Mutating an antibody Fv against MJ0764

The starting design was an antibody Fv that sat on MJ0764, an uncharacterized protein from Methanocaldococcus jannaschii, mainly through its heavy-chain loops. None of these antibodies was made or assayed, so all structures and binding effects are predictions.

Target sequence: MIEKVYEFKRDAKTKVVEKLVNTEHVQINHIVLPRGEQMPKHYSNSYVHLIIIKGEMTLTLEDQEPHNYKEGNIVYVPFNVKMLIQNINSDILEFFVVKAPHPKKLNAPEDPIKCE

Starting design: VH: QVQLVESGGGVVRPGRSLRLSCAASGFAFRLYRMNWVRQAPGKGLEWVAYIVDEGSIKYYRDSVKGRFTISRDDSKNTLYLQMNSLRTEDTAVYYCARSTLVGSEDGFVHNIIHVWGLGTTVTVSS VL: DIVMTQSPLSLSVTPGEPASISCRSSQSLVDSDGYNELDWYLQKPGHSPQLLIYLGSNRVSGVPDRFSGSGSGTEYTLKISRVEAEDVGVYYCMQHLTSRYTFGQGTKLEIK

Predicted structure:
């Protein structure tokens, strides 16, 4: 087949982290966070678009105050930005993380700080 | 051969301005956070500012906020520090420093100040 | 801002003997993933700083294995198992948990 189909879990009520699409052009992950859950605090390793399809995301970037975004929003997070994604205010937060290009394309060349 | 070379230091009177430059080579400059760190004569290290790739996200220490502006030109592989309203306490060696992302490409990564330039000296005196 | 306090501020060591440098932070440096957001630097006389240890305990490639970092929370230690003449300089800890990075005051290591 010319097309490739990726299926994601629907109606989840527990934490879900699914790495659905993983090509050189794009990485797409599906995330479900019940109330009180969060993603680990980390730096974005690509140019990130967060597509919020259910609930309300509490997003903290760098030292900014937390900001809240409801379903129906796409939130852009630039490359190399410290980010924390939490579900504080909703029963279920469900969103997609789109990284383009694949983080591999943006990795620095081998550097002495890394192990051999 | 990753290199950072600072320039633009000098002797100026209080209230004046200086613009520091840092020429980067040997790496894909646009993919790295960049920092300025200073060291007053006989004193310890003091972080001044950093700028994230794309040039829109910047952070400063409180004592320089509103007076200093960090910027970058990725097409020229150059980091800048515009220093306005200089004070005697700004006297220091100013280092350009690159942060390096560490961690797995599929995992969580961290920024670590890793590569340092040679420094350029700023003296503010009446 | 997070205050970083080093002790001792000066250390005189006989070659071949161990050295230990402490760094205390005014709040925990452990991030939400359990990583210690604390690095160690050495500034040799007349040189720029160089990274020795990152994220509490990870040694940079090329740094001798006599250097080790440990600790968690608010208490961190850099140890040198056998001090050599080339280890002379000023050692700094630095935190990067927040966007406003802070260094400790530095510890000067000298040979006795």
């Amino acid at each position: 087949m010319i097309e490739k189909v990726y299926e994601f879990k629907r109606d989840a009520k527990t934490k879900v982290v699914e790495k659905l699409v993983n090509t050189e052009h794009v990485q797409i992950n599906h995330i479900v966070l019940p109330r009180g859950e969060q993603m680990p605090k980390h730096y974005s390793n690509s140019y990130v678009h967060l597509i919020i399809i259910k609930g309300e995301m509490t997003l903290t970037l760098e030292d900014q105050e937390p900001h809240n975004y409801k379903e129906g929003n796409i939130v852009y997070v630039p490359f190399n930005v410290k980010m924390l994604i939490q579900n504080i205010n909703s029963d279920i937060l469900e969103f997609f993380v789109v990284k383009a290009p694949h983080p591999k394309k943006l990795n620095a060349p081998e550097d002495p700080i890394k192990c051999e | 051969q990753v290199q950072l070379v600072e320039s633009g230091g000098g002797v100026v009177r209080p209230g004046r301005s200086l613009r520091l430059s840092c020429a980067a080579s040997g790496f894909a400059f646009r993919l790295y956070r960049m920092n300025w760190v200073r060291q007053a004569p006989g004193k310890g290290l003091e972080w001044v500012a950093y700028i994230v790739d794309e040039g829109s996200i910047k952070y400063y220490r409180d004592s320089v906020k509103g007076r200093f502006t960090i910027s970058r030109d990725d097409s020229k592989n150059t980091l800048y520090l515009q220093m306005n309203s200089l004070r005697t306490e700004d006297t220091a060696v100013y280092y350009c420093a690159r942060s390096t992302l560490v961690g797995s490409e599929d995992g969580f990564v961290h920024n670590i100040i890793h590569v340092w330039g040679l420094g350029t000296t700023v003296t503010v005196s009446s | 801002d997070i205050v970083m306090t080093q002790s001792p501020l000066s250390l005189s060591v006989t070659p071949g003997e161990p050295a230990s440098i402490s760094c205390r932070s005014s709040q925990s440096l452990v991030d939400s993933d359990g990583y210690n957001e604390l690095d160690w630097y050495l500034q040799k006389p007349g040189h720029s700083p160089q990274l020795l240890i990152y994220l509490g305990s990870n040694r940079v490639s090329g740094v001798p294995d006599r250097f080790s970092g440990s600790g968690s929370g608010t208490e961190y230690t850099l140890k040198i198992s056998r001090v050599e003449a080339e280890d002379v300089g000023v050692y700094y800890c630095m935190q990067h948990l927040t966007s406003r990075y802070t260094f400790g005051q530095g510890t000067k290591l000298e040979i006795k």

Antibody residues carry H: for the heavy chain or L: for the light chain and are numbered sequentially along each. Residues without a prefix belong to the target.

H:Arg33 formed a salt bridge with Glu62 and, together with H:Asn111, held Tyr43 and Asn80. The long CDR-H3 loop reached Pro40 and His42 and gathered several side chains around Ile113, while the light chain made hydrogen bonds to Lys41, Glu62, Asp63 and Lys82. Each mutant was built on the running best, initially this design, and compared with it.

The first mutant had serine in place of H:Val52, glutamate in place of H:Asp53 and asparagine in place of L:Ser99. Predicted binding was greatly reduced. The valine had rested on Asn80, and L:Ser99 had hydrogen-bonded to Glu62 and Asp63. Disturbing either could have been costly, but the mutant could not be placed reliably on the target, leaving the cause open.

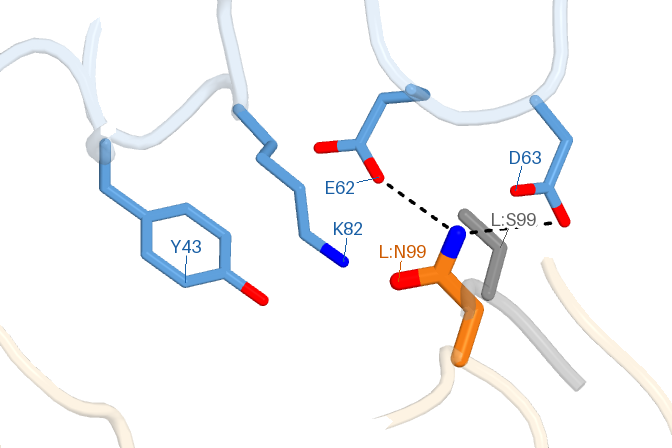
Asparagine in place of L:Ser99 near Glu62 and Asp63, with the old side chain gray, the new one orange and target residues blue. The close-ups each come from a single predicted structure, whose polar contacts are dashed; the text follows the consensus of the predictions, so the two can differ.

With valine in place of L:Ser32 and methionine in place of L:Ser99, predicted binding was essentially unchanged, and the starting design stayed. Both serines traded hydrogen bonds for packing, valine against Lys41 and methionine against Asp63. Those bonds therefore seemed replaceable, although new heavy-chain contacts with Glu110 and Asp111 may have compensated.

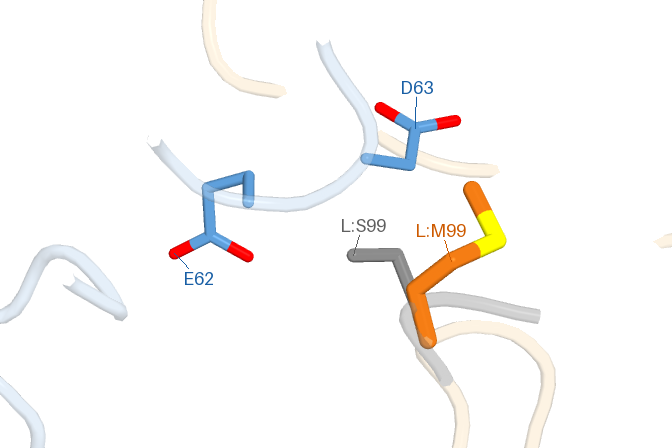
Methionine in place of L:Ser99, beside Glu62 and Asp63.

Next came aspartate in place of H:Glu105, leucine in place of H:Val109 and asparagine in place of L:Asp33. The modelled interface improved, making this the running best. The longer leucine kept Tyr43 and also reached Asn45. Asparagine, whose amide can donate a hydrogen bond, engaged the Lys41 backbone where aspartate had lain against Pro40. Together these gains may have outweighed the loss of the glutamate's contacts with Asn45 and Lys104.

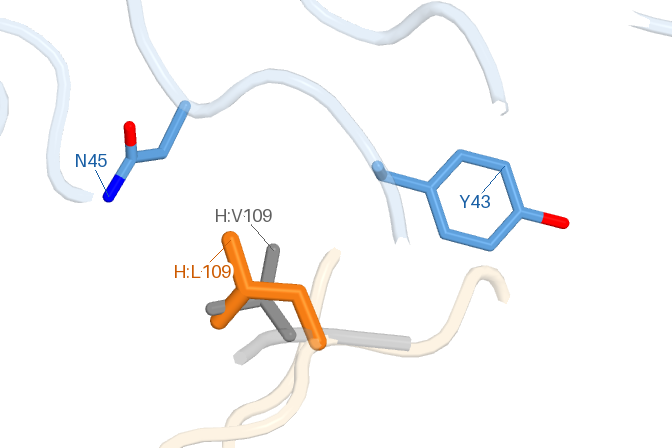
Leucine in place of H:Val109, with Tyr43 and Asn45.

Aspartate in place of H:Arg33, together with lysine in place of L:Asn33, made predicted binding far weaker. No dependable pose emerged. The arginine had paired with Glu62, so a short acidic replacement plausibly turned attraction into repulsion, though the asparagine that bonded to Lys41 was removed too.

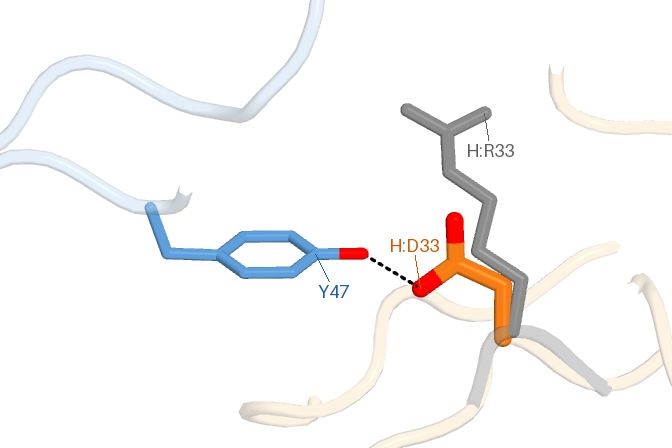
Aspartate in place of H:Arg33, with Tyr47 drawn and the old binder overlaid on the new pose.

Threonine in place of H:Ala28 and histidine in place of H:Tyr32 improved predicted binding, and both were carried forward. Threonine kept alanine's backbone hydrogen bond to Glu110 and added one through its hydroxyl, a good partner for a carboxylate. Histidine lost the tyrosine's bond to the Glu110 backbone. The contacts pointed toward threonine, but neither mutation was tried alone.

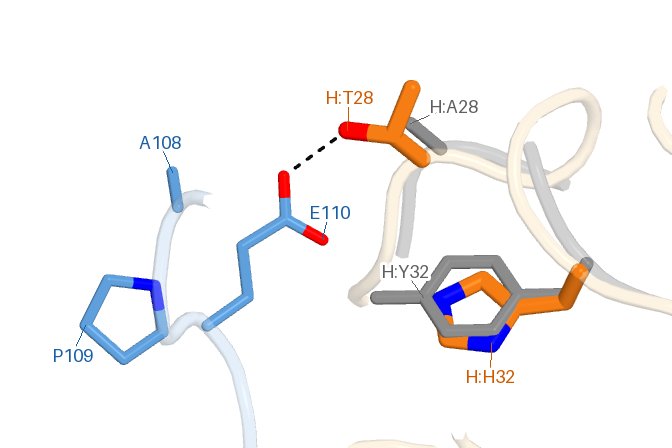
Threonine in place of H:Ala28 and histidine in place of H:Tyr32, near Pro109 and Glu110.

Another mutant combined phenylalanine in place of H:His114, tyrosine in place of H:Val115 and phenylalanine in place of L:Tyr54. The modelled interaction got weaker. Both phenylalanines kept contact with Ile113, the heavy-chain one adding Pro112 and the light-chain one Lys114, while the new tyrosine only grazed the target. The cost may have lain elsewhere, since H:Thr28 lost its side-chain bond to Glu110 and L:Val60 left Ile113.

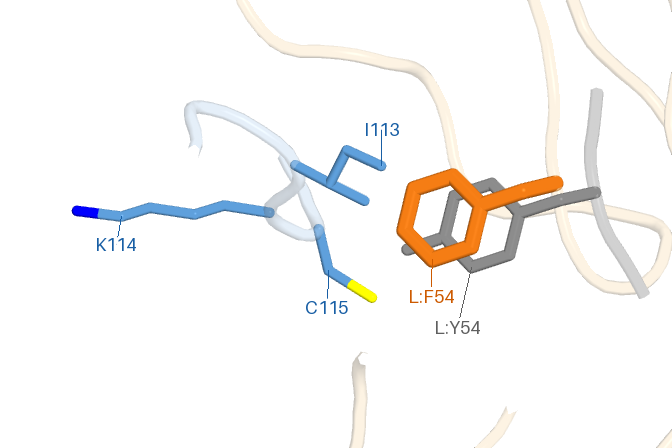
Phenylalanine in place of L:Tyr54, with Ile113, Lys114 and Cys115.

Predicted binding stayed about the same with aspartate in place of H:His114 and phenylalanine in place of L:Val60, and neither was kept. Both positions lost their hold on Ile113. The antibody shifted, however, bringing H:Phe108 against Pro112 and H:Leu109 against Pro109, which may have balanced the losses.

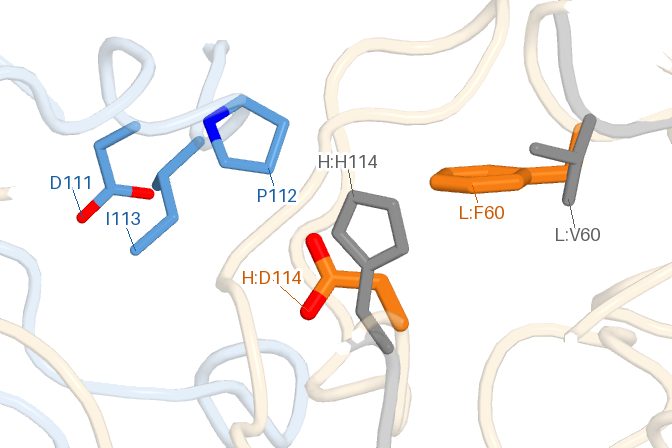
Aspartate in place of H:His114 and phenylalanine in place of L:Val60, with Asp111, Pro112 and Ile113.

With glutamate in place of H:Phe108 and isoleucine in place of L:Tyr54, the modelled interface deteriorated. The phenylalanine ring had lain against Pro40, which glutamate merely brushed, and isoleucine met Cys115 instead of Ile113. Removing aromatic cover from two nonpolar target side chains was a likely cost.

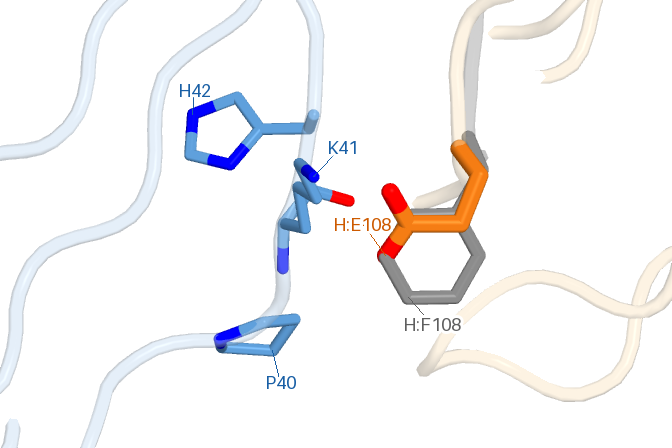
Glutamate in place of H:Phe108, near Pro40, Lys41 and His42.

Glycine in place of H:Arg33, methionine in place of H:Leu109 and asparagine in place of L:Ser61 sharply reduced predicted binding. The leucine had touched Tyr43 and Asn45, and the serine Lys114, but the new complex was too uncertain to interpret. Suspicion fell mainly on glycine, which has no side chain to reach Glu62, Tyr43 or Asn80.

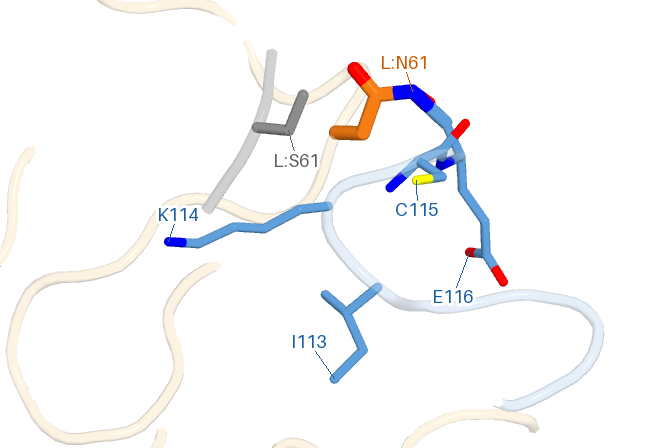
Asparagine in place of L:Ser61, with the target stretch from Ile113 to Glu116.

Leucine in place of H:Val52 and tyrosine in place of H:Gly107 left predicted binding roughly unchanged, so the running best stood. Leucine extended from Asn80 to Val81, and tyrosine lay against Pro40 and His42, where glycine had made no lasting contact. These additions may have been offset as H:Arg33 lost its packing against Asn80 and H:Leu101 left Phe79.

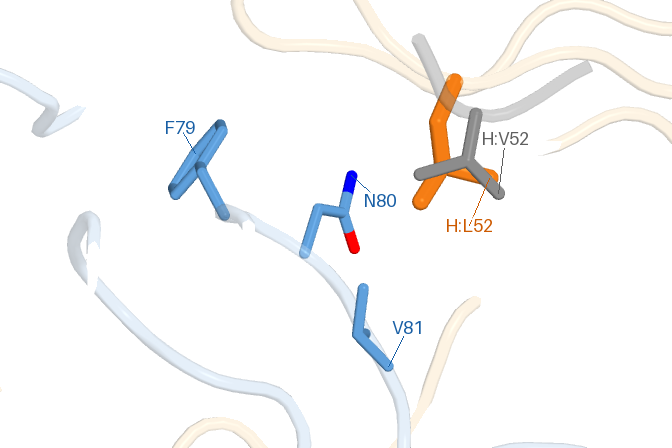
Leucine in place of H:Val52, beside Phe79, Asn80 and Val81.

Predicted binding was weaker with leucine in place of H:Phe108 and isoleucine in place of H:Leu109. Isoleucine preserved the contacts with Tyr43 and Asn45, whereas the new leucine touched His42 rather than Pro40. This suggested that nonpolar character alone could not stand in for the ring of H:Phe108.

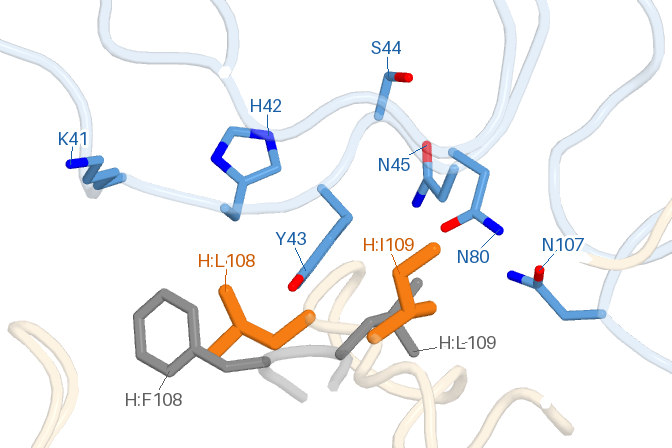
Leucine in place of H:Phe108 and isoleucine in place of H:Leu109, around His42, Tyr43 and Asn45.

The next mutant carried isoleucine in place of H:Met34, proline in place of H:Leu109 and phenylalanine in place of L:Ser32. Its modelled interaction was weaker. Proline exchanged Tyr43 for His42, phenylalanine settled against Lys41 and Leu84, and position H:34 still made no steady contact. Proline's constrained backbone may have reshaped CDR-H3, where H:Arg98 lost its salt bridge to Asp111.

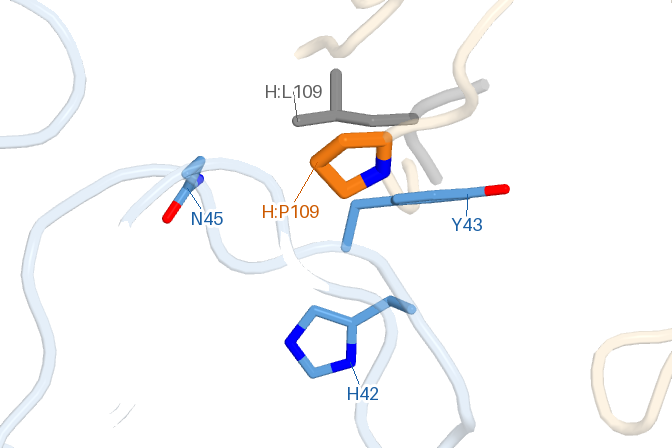
Proline in place of H:Leu109, with His42, Tyr43 and Asn45.

Glutamate in place of H:Asp105 and alanine in place of H:His110 gave stronger predicted binding and a new running best. Glutamate, the starting residue and one carbon longer than aspartate, again lay against Lys104 and bonded through its backbone to Asn45. Alanine, like histidine, only skimmed Tyr43, but nearby H:Phe108 left Pro40 and formed a backbone-to-backbone hydrogen bond with Tyr43. The loop may have seated better as a whole. Because swaps in both directions at H:105 occurred in improved mutants, glutamate alone could not be credited.

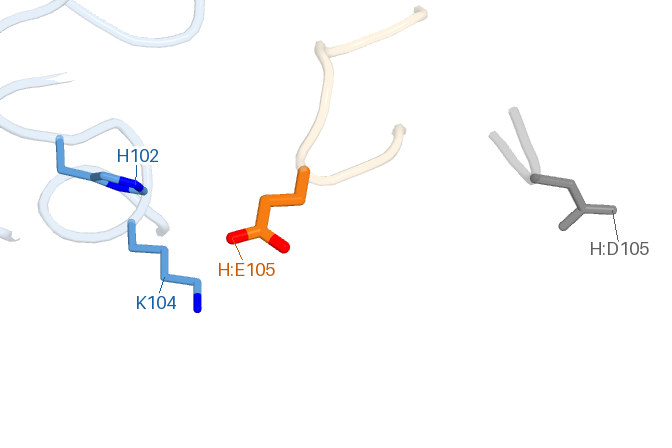
Glutamate in place of H:Asp105 near His102 and Lys104, with the old binder overlaid on the new pose.

The modelled interface deteriorated with proline in place of H:Phe108 and threonine in place of H:Ala110. Threonine stayed at the fringe of Tyr43. Proline, which lacks both an aromatic ring and a backbone amide hydrogen, lost the bond to Tyr43 and the contact with Asn45. That loss may explain why the antibody shifted.

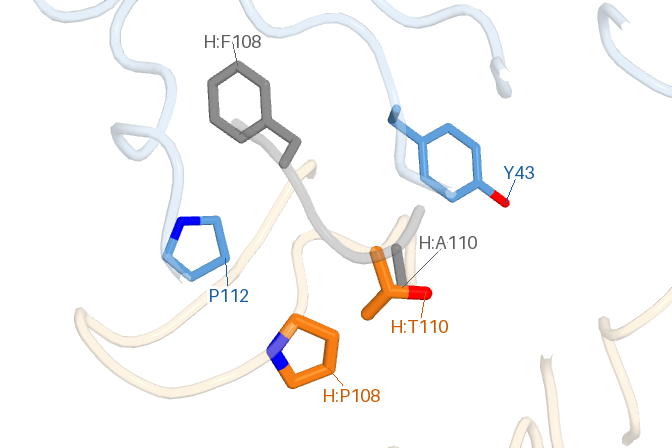
Proline in place of H:Phe108 and threonine in place of H:Ala110, with Tyr43 and Pro112 drawn and the old binder overlaid on the new pose.

Asparagine in place of H:Phe108 and arginine in place of H:Asn111 made the modelled interaction much weaker, and no trustworthy pose remained. H:Asn111 had fitted against Tyr43 while hydrogen-bonding to Asn80. A long, charged arginine may have crowded that site, compounding the loss of the phenylalanine.

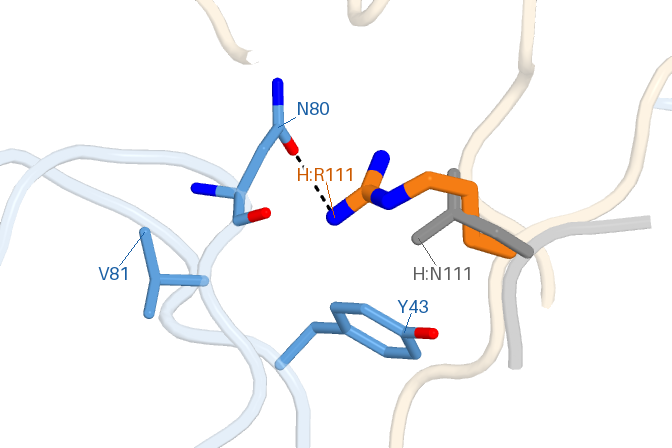
Arginine in place of H:Asn111, with Tyr43, Asn80 and Val81.

With lysine in place of H:Arg33, tyrosine in place of H:Gly107 and glycine in place of H:Ala110, predicted binding was greatly reduced. The mutant's position on the target was uncertain. Lysine keeps the positive charge but lacks arginine's flat, multi-donor guanidinium group, which may have been needed to engage Glu62 and Asn80 together. Glycine could also have loosened CDR-H3.

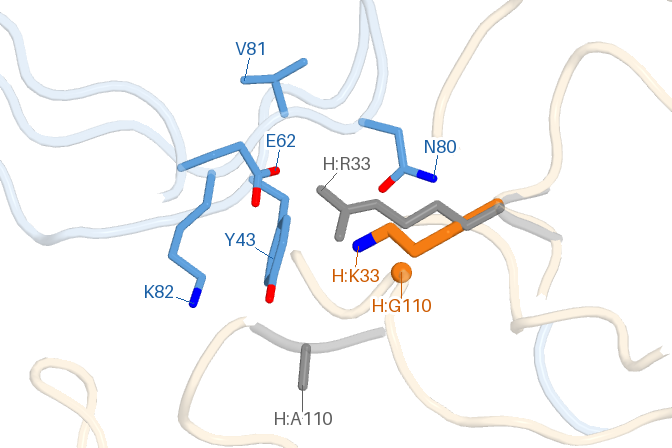
Lysine in place of H:Arg33 and glycine in place of H:Ala110, with Tyr43, Glu62 and Asn80.

Pairing tyrosine in place of H:Gly107 with isoleucine in place of H:Leu109 improved predicted binding, and both were kept. Where glycine had hardly met the target, tyrosine covered Pro40 and His42 and hydrogen-bonded to the backbones of Pro40 and Lys41. Isoleucine reached Cys115, whereas leucine had by then only grazed Tyr43. Each mutation had appeared earlier in mutants that brought no gain, so their value probably depended on the accompanying residues.

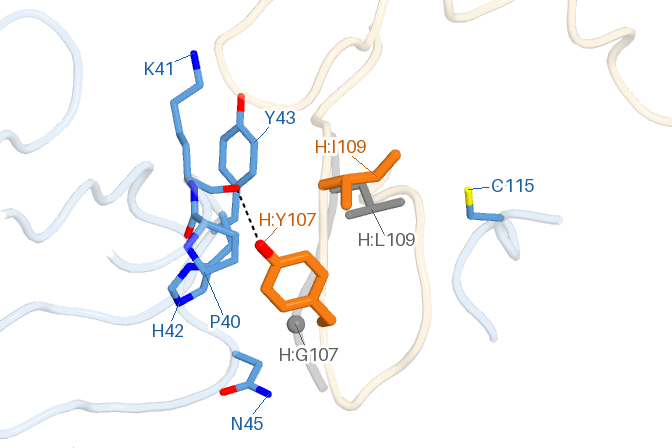
Tyrosine in place of H:Gly107 and isoleucine in place of H:Leu109, with Pro40, Lys41, His42 and Cys115.

This mutant was the overall best, with a confidently modelled interface and far stronger predicted binding than the starting design. It differed from the start by H:Thr28, H:His32, H:Tyr107, H:Ile109, H:Ala110 and L:Asn33.

Final design: VH: QVQLVESGGGVVRPGRSLRLSCAASGFTFRLHRMNWVRQAPGKGLEWVAYIVDEGSIKYYRDSVKGRFTISRDDSKNTLYLQMNSLRTEDTAVYYCARSTLVGSEDYFIANIIHVWGLGTTVTVSS VL: DIVMTQSPLSLSVTPGEPASISCRSSQSLVDSNGYNELDWYLQKPGHSPQLLIYLGSNRVSGVPDRFSGSGSGTEYTLKISRVEAEDVGVYYCMQHLTSRYTFGQGTKLEIK

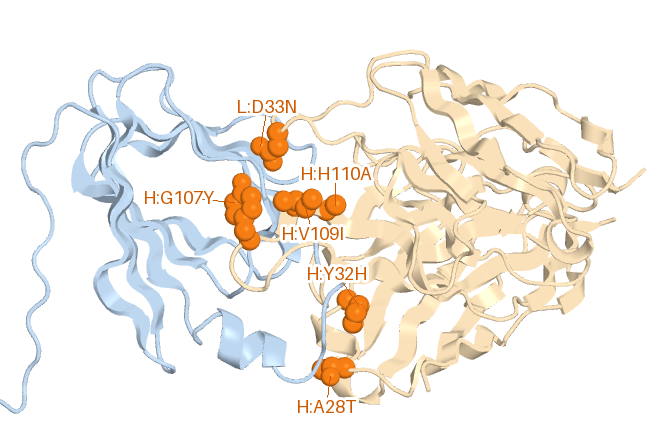
The whole final complex, with the target pale blue, the binder pale orange and side chains that differ from the start as orange spheres.

Against this target, the predictions favored a polar core of arginine at H:33 and asparagine at H:111, engaging Tyr43, Glu62 and Asn80. Every mutant that replaced either fared far worse, though always alongside other mutations. Around that core they favored nonpolar packing, with H:Leu31 and H:Leu101 on Phe79, and H:Val102, H:Ile112 and L:Tyr54 on Ile113. In CDR-H3, the preferred combination was tyrosine at H:107 over Pro40 and His42, phenylalanine at H:108 with its backbone paired to Tyr43, and a branched nonpolar residue at H:109 followed by alanine. At the edges, hydrogen-bond donors at H:28 and H:32 suited Glu110, and one at L:33 suited the Lys41 backbone.

The predictions argued against replacing H:Arg33, even with lysine, against nonaromatic residues at H:108, and against proline at H:108 or H:109. They also gave little reason to add bulk merely to touch more of the target, since a new contact often came with the loss of another elsewhere.